# Side-chain swaps in a nanobody against an amino-acid N-acetyltransferase

The starting design is a nanobody (VHH) of 114 residues, and the modelling finds no settled way for it to sit on its target, the amino-acid N-acetyltransferase of Chitinimonas taiwanensis. Every structure here is predicted, and every verdict on binding is computed from those structures rather than measured.

Target sequence: MHIEPISDLRAAQQLLAAMDLPYADLATLPDLTLVGMHSAGELVAMAGIEGHAQIGLLRSLAVAPAYRQQGLASQLIAHLEQLARQQGRHTLYLLTTSAEAFFVRHGYQAIAREAAPPALRQTSQFSTLCPASARILSKPLT

Starting nanobody: QVQLQESGGGLVQAGGSLRLSCAASGSIFRSMYMGWYRQAPGKQREFVAISYGNFTFLAGSVKGRFTISRDNAKNTVYLQMNSLEPEDTAVYYCNVFNRRGDYWGQGTQVTVSA

Predicted complex (target, then binder):
Amino acid sequence: MHIEPISDLRAAQQLLAAMDLPYADLATLPDLTLVGMHSAGELVAMAGIEGHAQIGLLRSLAVAPAYRQQGLASQLIAHLEQLARQQGRHTLYLLTTSAEAFFVRHGYQAIAREAAPPALRQTSQFSTLCPASARILSKPLT
Amino acid sequence: QVQLQESGGGLVQAGGSLRLSCAASGSIFRSMYMGWYRQAPGKQREFVAISYGNFTFLAGSVKGRFTISRDNAKNTVYLQMNSLEPEDTAVYYCNVFNRRGDYWGQGTQVTVSA
Repeated sequence: MHIEPISDLRAAQQLLAAMDLPYADLATLPDLTLVGMHSAGELVAMAGIEGHAQIGLLRSLAVAPAYRQQGLASQLIAHLEQLARQQGRHTLYLLTTSAEAFFVRHGYQAIAREAAPPALRQTSQFSTLCPASARILSKPLT
Repeated sequence: QVQLQESGGGLVQAGGSLRLSCAASGSIFRSMYMGWYRQAPGKQREFVAISYGNFTFLAGSVKGRFTISRDNAKNTVYLQMNSLEPEDTAVYYCNVFNRRGDYWGQGTQVTVSA
């Protein structure tokens, strides 16, 4: 299944809404890259990077239920890590309430919230969209 | 398998414009990212811009001054550079990549005089 950038935010917002994930701020982000996978013309999996100079906030990872357990999330994350390196980013961060084990298997490490860069702490993801109990993980890109 | 040829570099006064072209040949098939990097003397190579189909993304330092575009029929990517500053002086490299490969051109010199 082919991974490509998403330029039509409507399909992305619909998938995120169906997965009960934040989508309202996507149109306001000046440095956003979304990638996705389609089956029969329908967006079935996606993930994104919210950019902050040389760091990125990994967000909006969603896989439609019928397509889970097929390694699509892992493929999306690997693709975004390569793309982030090519964009000149040296570290990815993320917040998660439920997927820490998955990201740890992909080389991410939990960090304290106060150890996150100030630019990220000011984002909608950190301040309003994700619960304060969300775990914060990071991975250096080499 | 992929060969890249840049053109359009040269000497220009500050405030001027240049348009770089990169023609890709060989096994260019399926959607690959095409873009531009630059390296000033004594500095690390830095990201400038990428494109994929209609998607484009530019580095913050050039946003609003540079534009990237693509002619898929010719497998050619363009970098339109406006409002050039002396800090834009560098060798500009064309880059094509996907998860299987990462290909680079030889570079074209852009020099912006005060």

Residues are numbered sequentially along each chain, not by an antibody scheme. Each round changes the nanobody and compares the result with the parent sequence, the best design up to that point.

## Round 1: R to T at position 99

Swapping R to T at position 99, in CDR3, is expected to help. The nanobody now adopts a defined pose, in which T99 only grazes the target's H79. So light a contact hardly explains the gain, which may instead come from removing a long, charged side chain. T99 is carried forward.

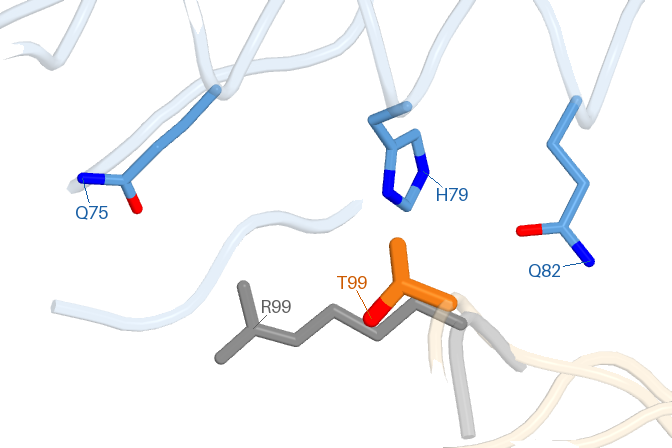
R to T at position 99, with the old side chain in gray, the new one in orange and target residues Q75, H79 and Q82 in blue. Only one of the repeated predictions is pictured each time, with dashes for its possible hydrogen bonds; some don't hold up in repeat predictions, and the text doesn't count them.

## Round 2: F to V at position 97

F to V at position 97, also in CDR3, is predicted to diminish binding sharply. In the parent sequence, F97 lies against Q82, L83 and Q86 on a target helix, whereas the variant has no reliable placement. Valine is hydrophobic too, but probably too short to cover that surface. F97 stays.

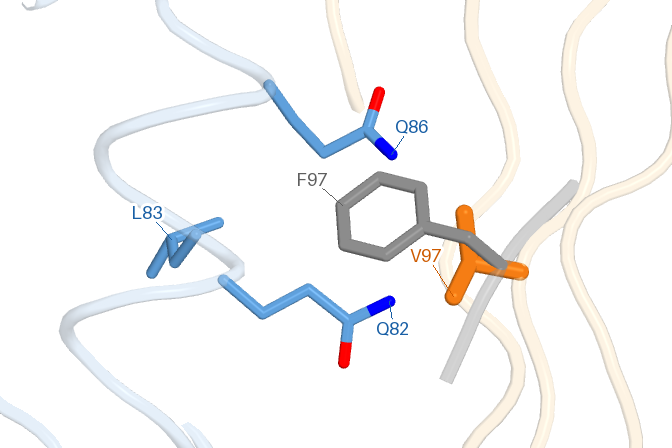
F to V at position 97, overlaid on the parent's pose beside target residues Q82, L83 and Q86.

## Round 3: Y to L at position 52

In CDR2, Y to L at position 52 is expected to hurt badly. Y52 hydrogen-bonds to the target's H2 and rests against its E4 and P5. Leucine offers neither a flat ring nor a hydroxyl, which may be why the pose becomes uncertain. The swap is dropped.

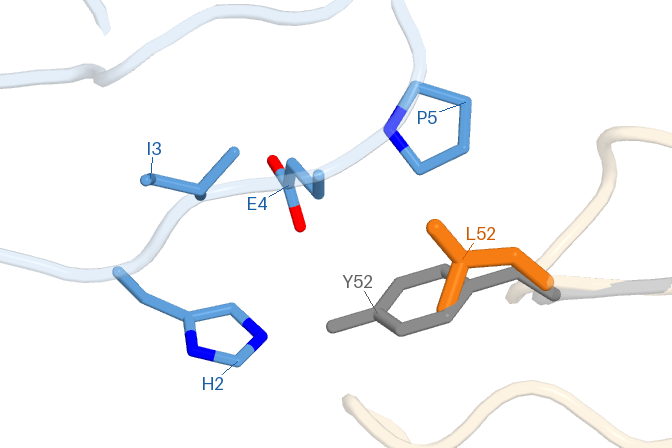
Y to L at position 52, overlaid on the parent's pose near target residues H2, E4 and P5.

## Round 4: S to R at position 31 and F to Y at position 55

Together, S to R at position 31 in CDR1 and F to Y at position 55 in CDR2 are predicted to boost binding greatly. Where S31 only brushes the target's H2, the longer R31 packs against it. Y55 keeps the contact that F55 makes with the target's P5 and adds packing and a hydrogen bond to the target's T33.

Both changes plausibly extend the interface, but neither is tested alone, so the credit belongs to the pair. Both enter the parent sequence.

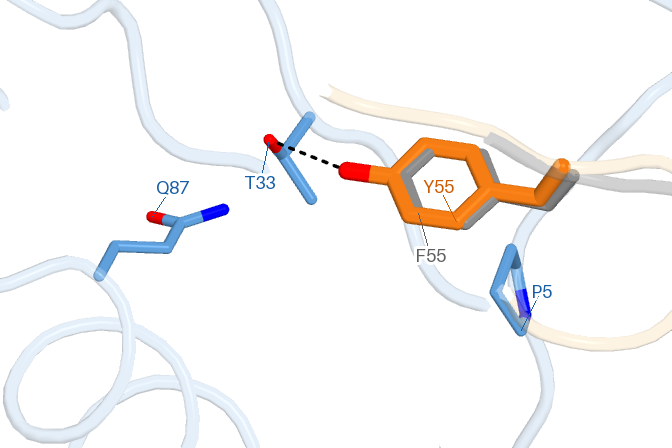
F to Y at position 55, with target residues P5, T33 and Q87.

## Round 5: F to N at position 97

The swap of F to N at position 97 is expected to hurt severely. F97 leans on the target's Q82 and Q86 in this parent, and with asparagine the nanobody cannot be placed with confidence. A smaller polar residue thus fares like the smaller nonpolar valine, suggesting that the broad ring is what matters. F97 is retained.

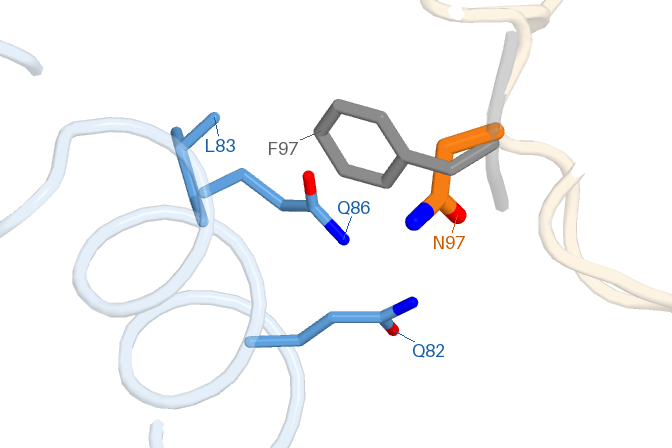
F to N at position 97, overlaid on the parent's pose beside target residues Q82, L83 and Q86.

## Round 6: F to N at position 57

F to N at position 57, in CDR2, is predicted to boost binding. F57 presses against the target's D31 and Q87, and N57 hydrogen-bonds to those same residues. An amide can both donate and accept hydrogen bonds, so it probably suits this polar patch better than a nonpolar ring does. N57 joins the parent sequence.

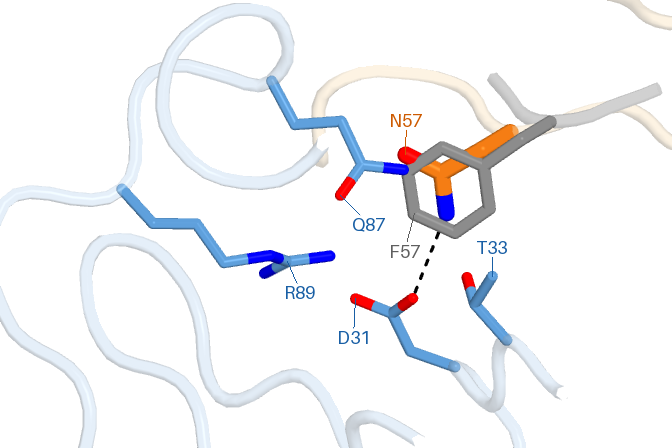
F to N at position 57, with target residues D31, T33, Q87 and R89.

## Round 7: Y to S at position 52

Changing Y to S at position 52 is predicted to diminish binding steeply. The variant has no dependable pose. Serine retains a hydroxyl but holds it close to the backbone, so it likely cannot reach the target's H2 or cover its E4 and P5 as tyrosine does. Y52 stays.

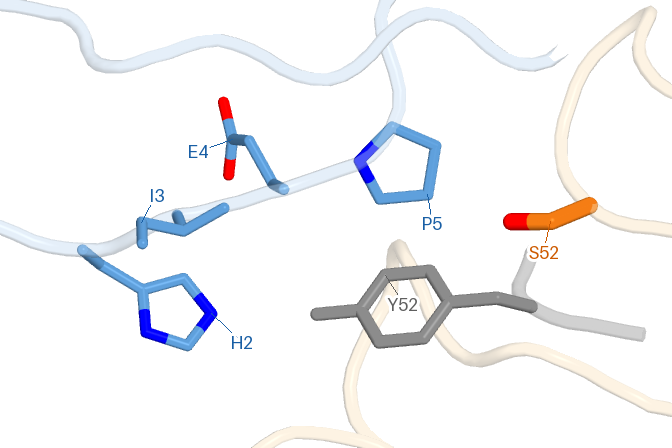
Y to S at position 52, with target residues H2, I3, E4 and P5.

## Round 8: D to E at position 102

D to E at position 102, in CDR3, is expected to leave binding about the same. D102 scarcely reaches the target's Q86, while the longer E102 forms a hydrogen bond with it. A new bond need not be a net gain, perhaps because it costs contact with water and restrains a flexible side chain. The parent sequence keeps D102.

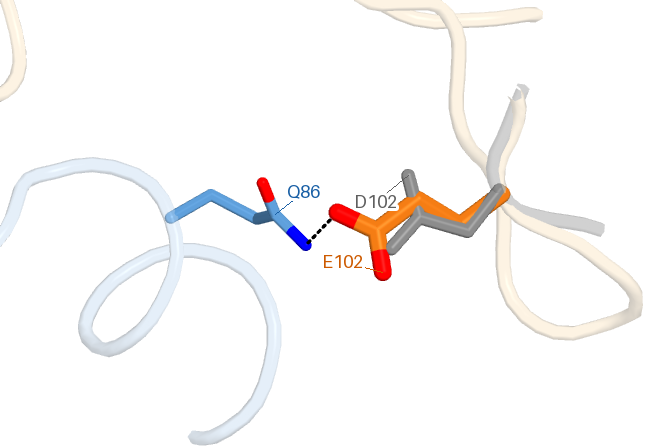
D to E at position 102, with target residue Q86.

## Round 9: Y to F at position 52 and Y to E at position 55

Combining Y to F at position 52 with Y to E at position 55 is expected to hurt greatly, and no clear pose remains. F52 lacks the hydroxyl that presumably links Y52 to the target's H2. E55 replaces a tyrosine that, in this parent, lies against the target's P5 and T33 and hydrogen-bonds to its T33 and Q87. Either swap or both could be responsible, and neither is kept.

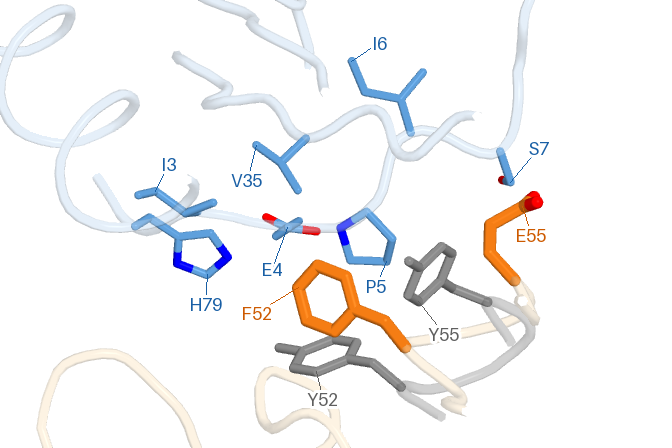
Y to F at position 52 and Y to E at position 55, with target residues including E4, P5 and V35.

## Round 10: N to D at position 57

N to D at position 57 is predicted to diminish binding. D57 still hydrogen-bonds to the target's Q87, but the bond to the target's D31 gives way to a close approach of negative charges. Since the old and new side chains are nearly the same shape, repulsion is the likely cause.

Hydrogen bonds also disappear elsewhere, between the nanobody's K63 and the backbone of the target's P30, and between the backbone of the nanobody's N98 and the target's Q82. N57 remains.

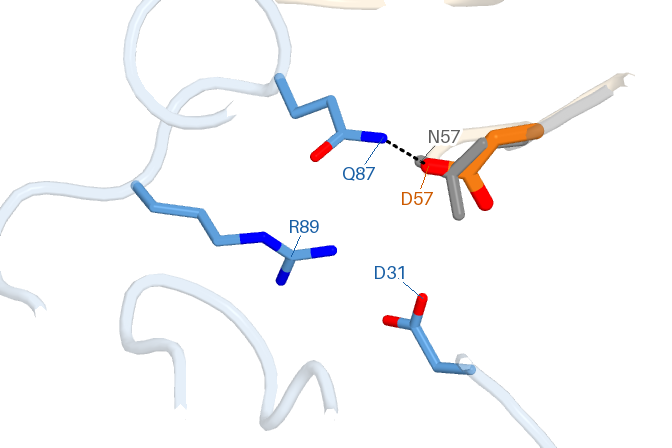
N to D at position 57, with target residues D31, Q87 and R89.

## Round 11: Y to S at position 33 and Y to K at position 52

Y to S at position 33, in CDR1, paired with Y to K at position 52, is expected to hurt badly. Y33 nestles against the target's P5, H79 and L83 and hydrogen-bonds to that histidine, while Y52 engages the target's H2, E4 and P5. Without these rings the nanobody finds no settled position, though the damage cannot be divided between the swaps. Both are discarded.

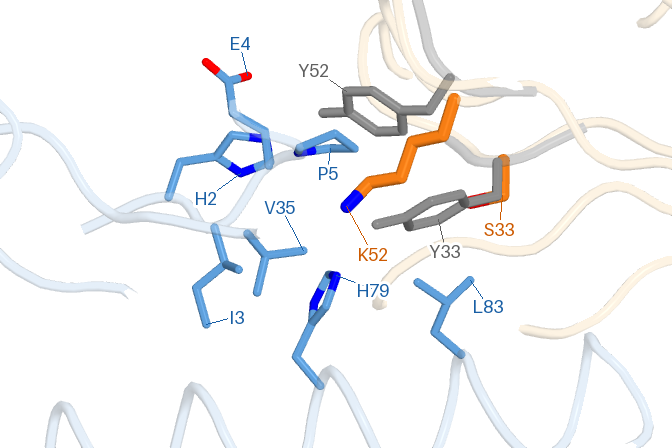
Y to S at position 33 and Y to K at position 52, overlaid on the parent's pose near target residues H2, P5, H79 and L83.

## Round 12: Y to Q at position 33 and D to T at position 102

The pairing of Y to Q at position 33 and D to T at position 102 is predicted to diminish binding heavily. The pose becomes uncertain. Y33 bridges the target's P5 and the helix bearing its H79 and L83, whereas D102 only skims the target's Q86. Losing the ring is therefore the likelier cause, although this round does not isolate it. The parent sequence is unchanged.

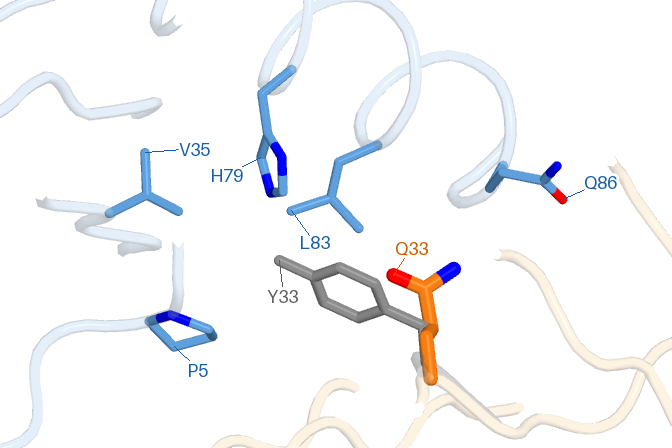
Y to Q at position 33, overlaid on the parent's pose near target residues P5, H79 and L83.

## Round 13: Y to S at position 55

On its own, Y to S at position 55 is expected to hurt severely, leaving no trustworthy pose. The ring of Y55 apparently both covers the target's P5 and T33 and carries the hydroxyl out to the target's T33 and Q87. Serine is probably too small for either role, and Y55 stays.

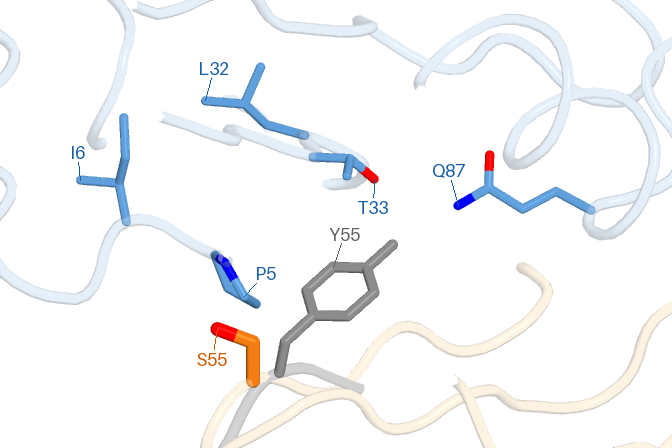
Y to S at position 55, with target residues P5, T33 and Q87.

## Round 14: I to H at position 50

I to H at position 50, in CDR2, is predicted to diminish binding sharply. I50 makes only glancing contact with the target's L83 and Q87, yet the variant cannot be placed reliably. Those contacts do not explain so large an effect, though a polar ring may fit poorly in this space. I50 is retained.

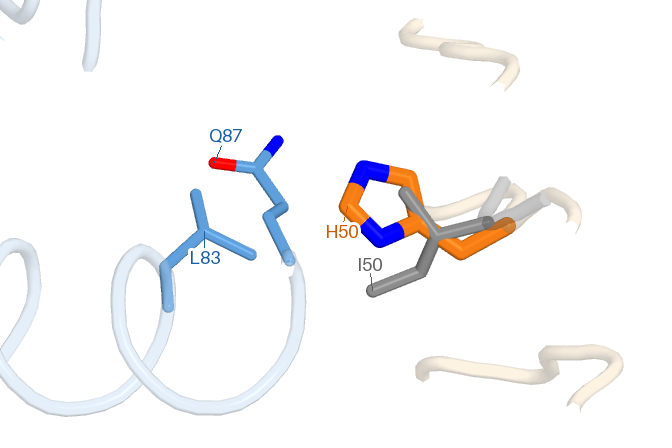
I to H at position 50, overlaid on the parent's pose beside target residues L83 and Q87.

## Round 15: N to H at position 98

In CDR3, N to H at position 98 is expected to hurt greatly. N98 hydrogen-bonds through its backbone to the target's Q82, while H98 makes no consistent contact with the target. Histidine has the same backbone atoms, so the effect is probably indirect, perhaps through a change in the loop's shape. The swap is not kept.

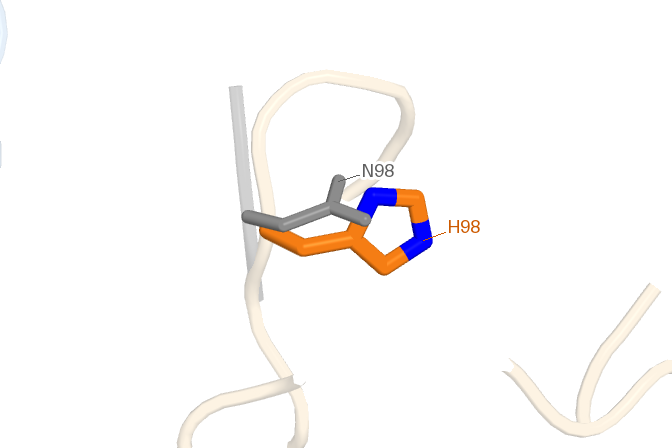
N to H at position 98, with no target residue near enough to be drawn.

## Round 16: I to N at position 50

Swapping I to N at position 50 is predicted to diminish binding steeply. The light touch of I50 on the target's L83 and Q87 again gives way to an undefined pose. Asparagine is no bulkier than isoleucine, so crowding alone cannot explain both this result and that for histidine. The position may need a nonpolar side chain to support its neighbors, and I50 stays.

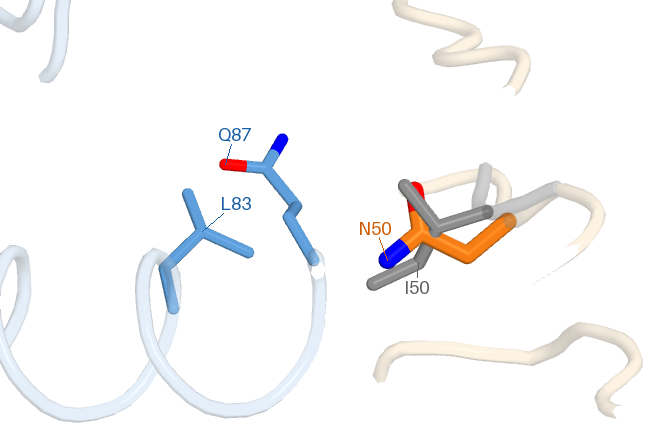
I to N at position 50, overlaid on the parent's pose beside target residues L83 and Q87.

## Round 17: Y to L at position 52 and F to N at position 97

Y to L at position 52 together with F to N at position 97 is expected to hurt badly. The pair removes the rings that meet the target's H2, E4 and P5 on one side and its Q82 and Q86 on the other, and no convincing pose emerges. Each swap alone is very costly in an earlier parent, and neither rescues the other. Both are dropped.

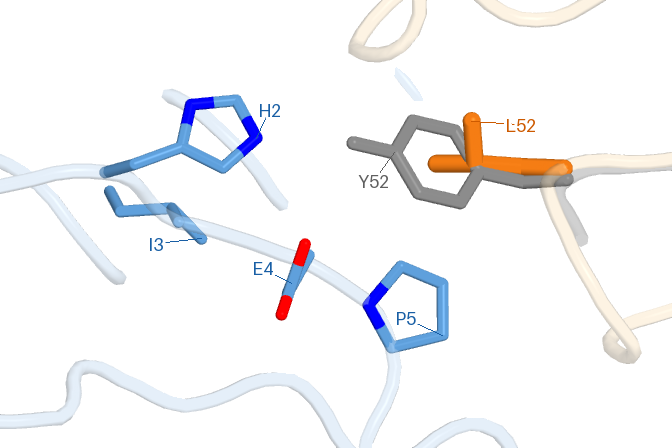
Y to L at position 52, overlaid on the parent's pose near target residues H2, E4 and P5.

## Round 18: Y to W at position 33

Y to W at position 33 is predicted to diminish binding greatly. Although tryptophan is aromatic, the variant has no settled placement. Its larger ring system may not fit among the target's P5, H79 and L83, and it may be unable to reproduce tyrosine's hydrogen bond to that histidine. Y33 remains.

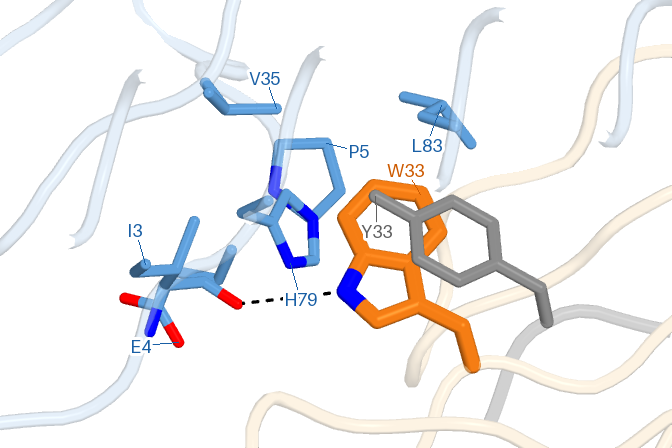
Y to W at position 33, with target residues including P5, V35, H79 and L83.

## The resulting design

The best design is the parent sequence established in round 6. It carries S to R at position 31, F to Y at position 55, F to N at position 57 and R to T at position 99. Together these swaps are predicted to boost binding greatly over the start, although the modelled interface is only moderately confident.

Final nanobody: QVQLQESGGGLVQAGGSLRLSCAASGSIFRRMYMGWYRQAPGKQREFVAISYGNYTNLAGSVKGRFTISRDNAKNTVYLQMNSLEPEDTAVYYCNVFNTRGDYWGQGTQVTVSA

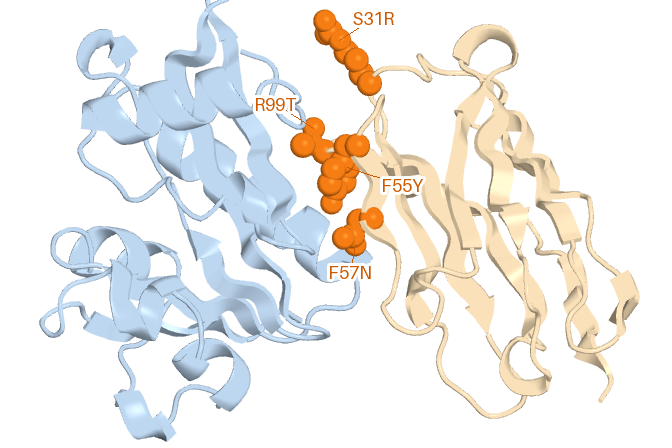
The whole final complex, with the target in pale blue, the nanobody in pale orange and the side chains that differ from the start as orange spheres.

## What this target wants from a binder

The predictions favor aromatic side chains across the target's N-terminal stretch and its helix around H79 to Q87. The nanobody's Y52 and Y55 meet the former, F97 lies on the latter, and Y33 bridges them, with each of these tyrosines also forming hydrogen bonds. Beside the target's acidic D31, the neutral amide of N57 is preferred to either a phenyl ring or a negative charge.

In supporting roles, the predictions favor the nanobody's nonpolar I50, N98 with its backbone bond, and threonine over arginine at position 99. R31 is supported only in company with Y55, and position 102 accepts D or E. The framework also takes part, though no round tests it: Y37 meets the target's Q86, F47 the target's Q87, and K63 the backbone of the target's P30.

The changes expected to hurt are smaller, nonaromatic residues at nanobody positions 52, 55 and 97, tryptophan at 33, polar residues at 50, histidine at 98 and aspartate at 57. Overall, the modelling favors keeping well-fitted rings in place and surrounding them with polar groups that complement their partners on the target.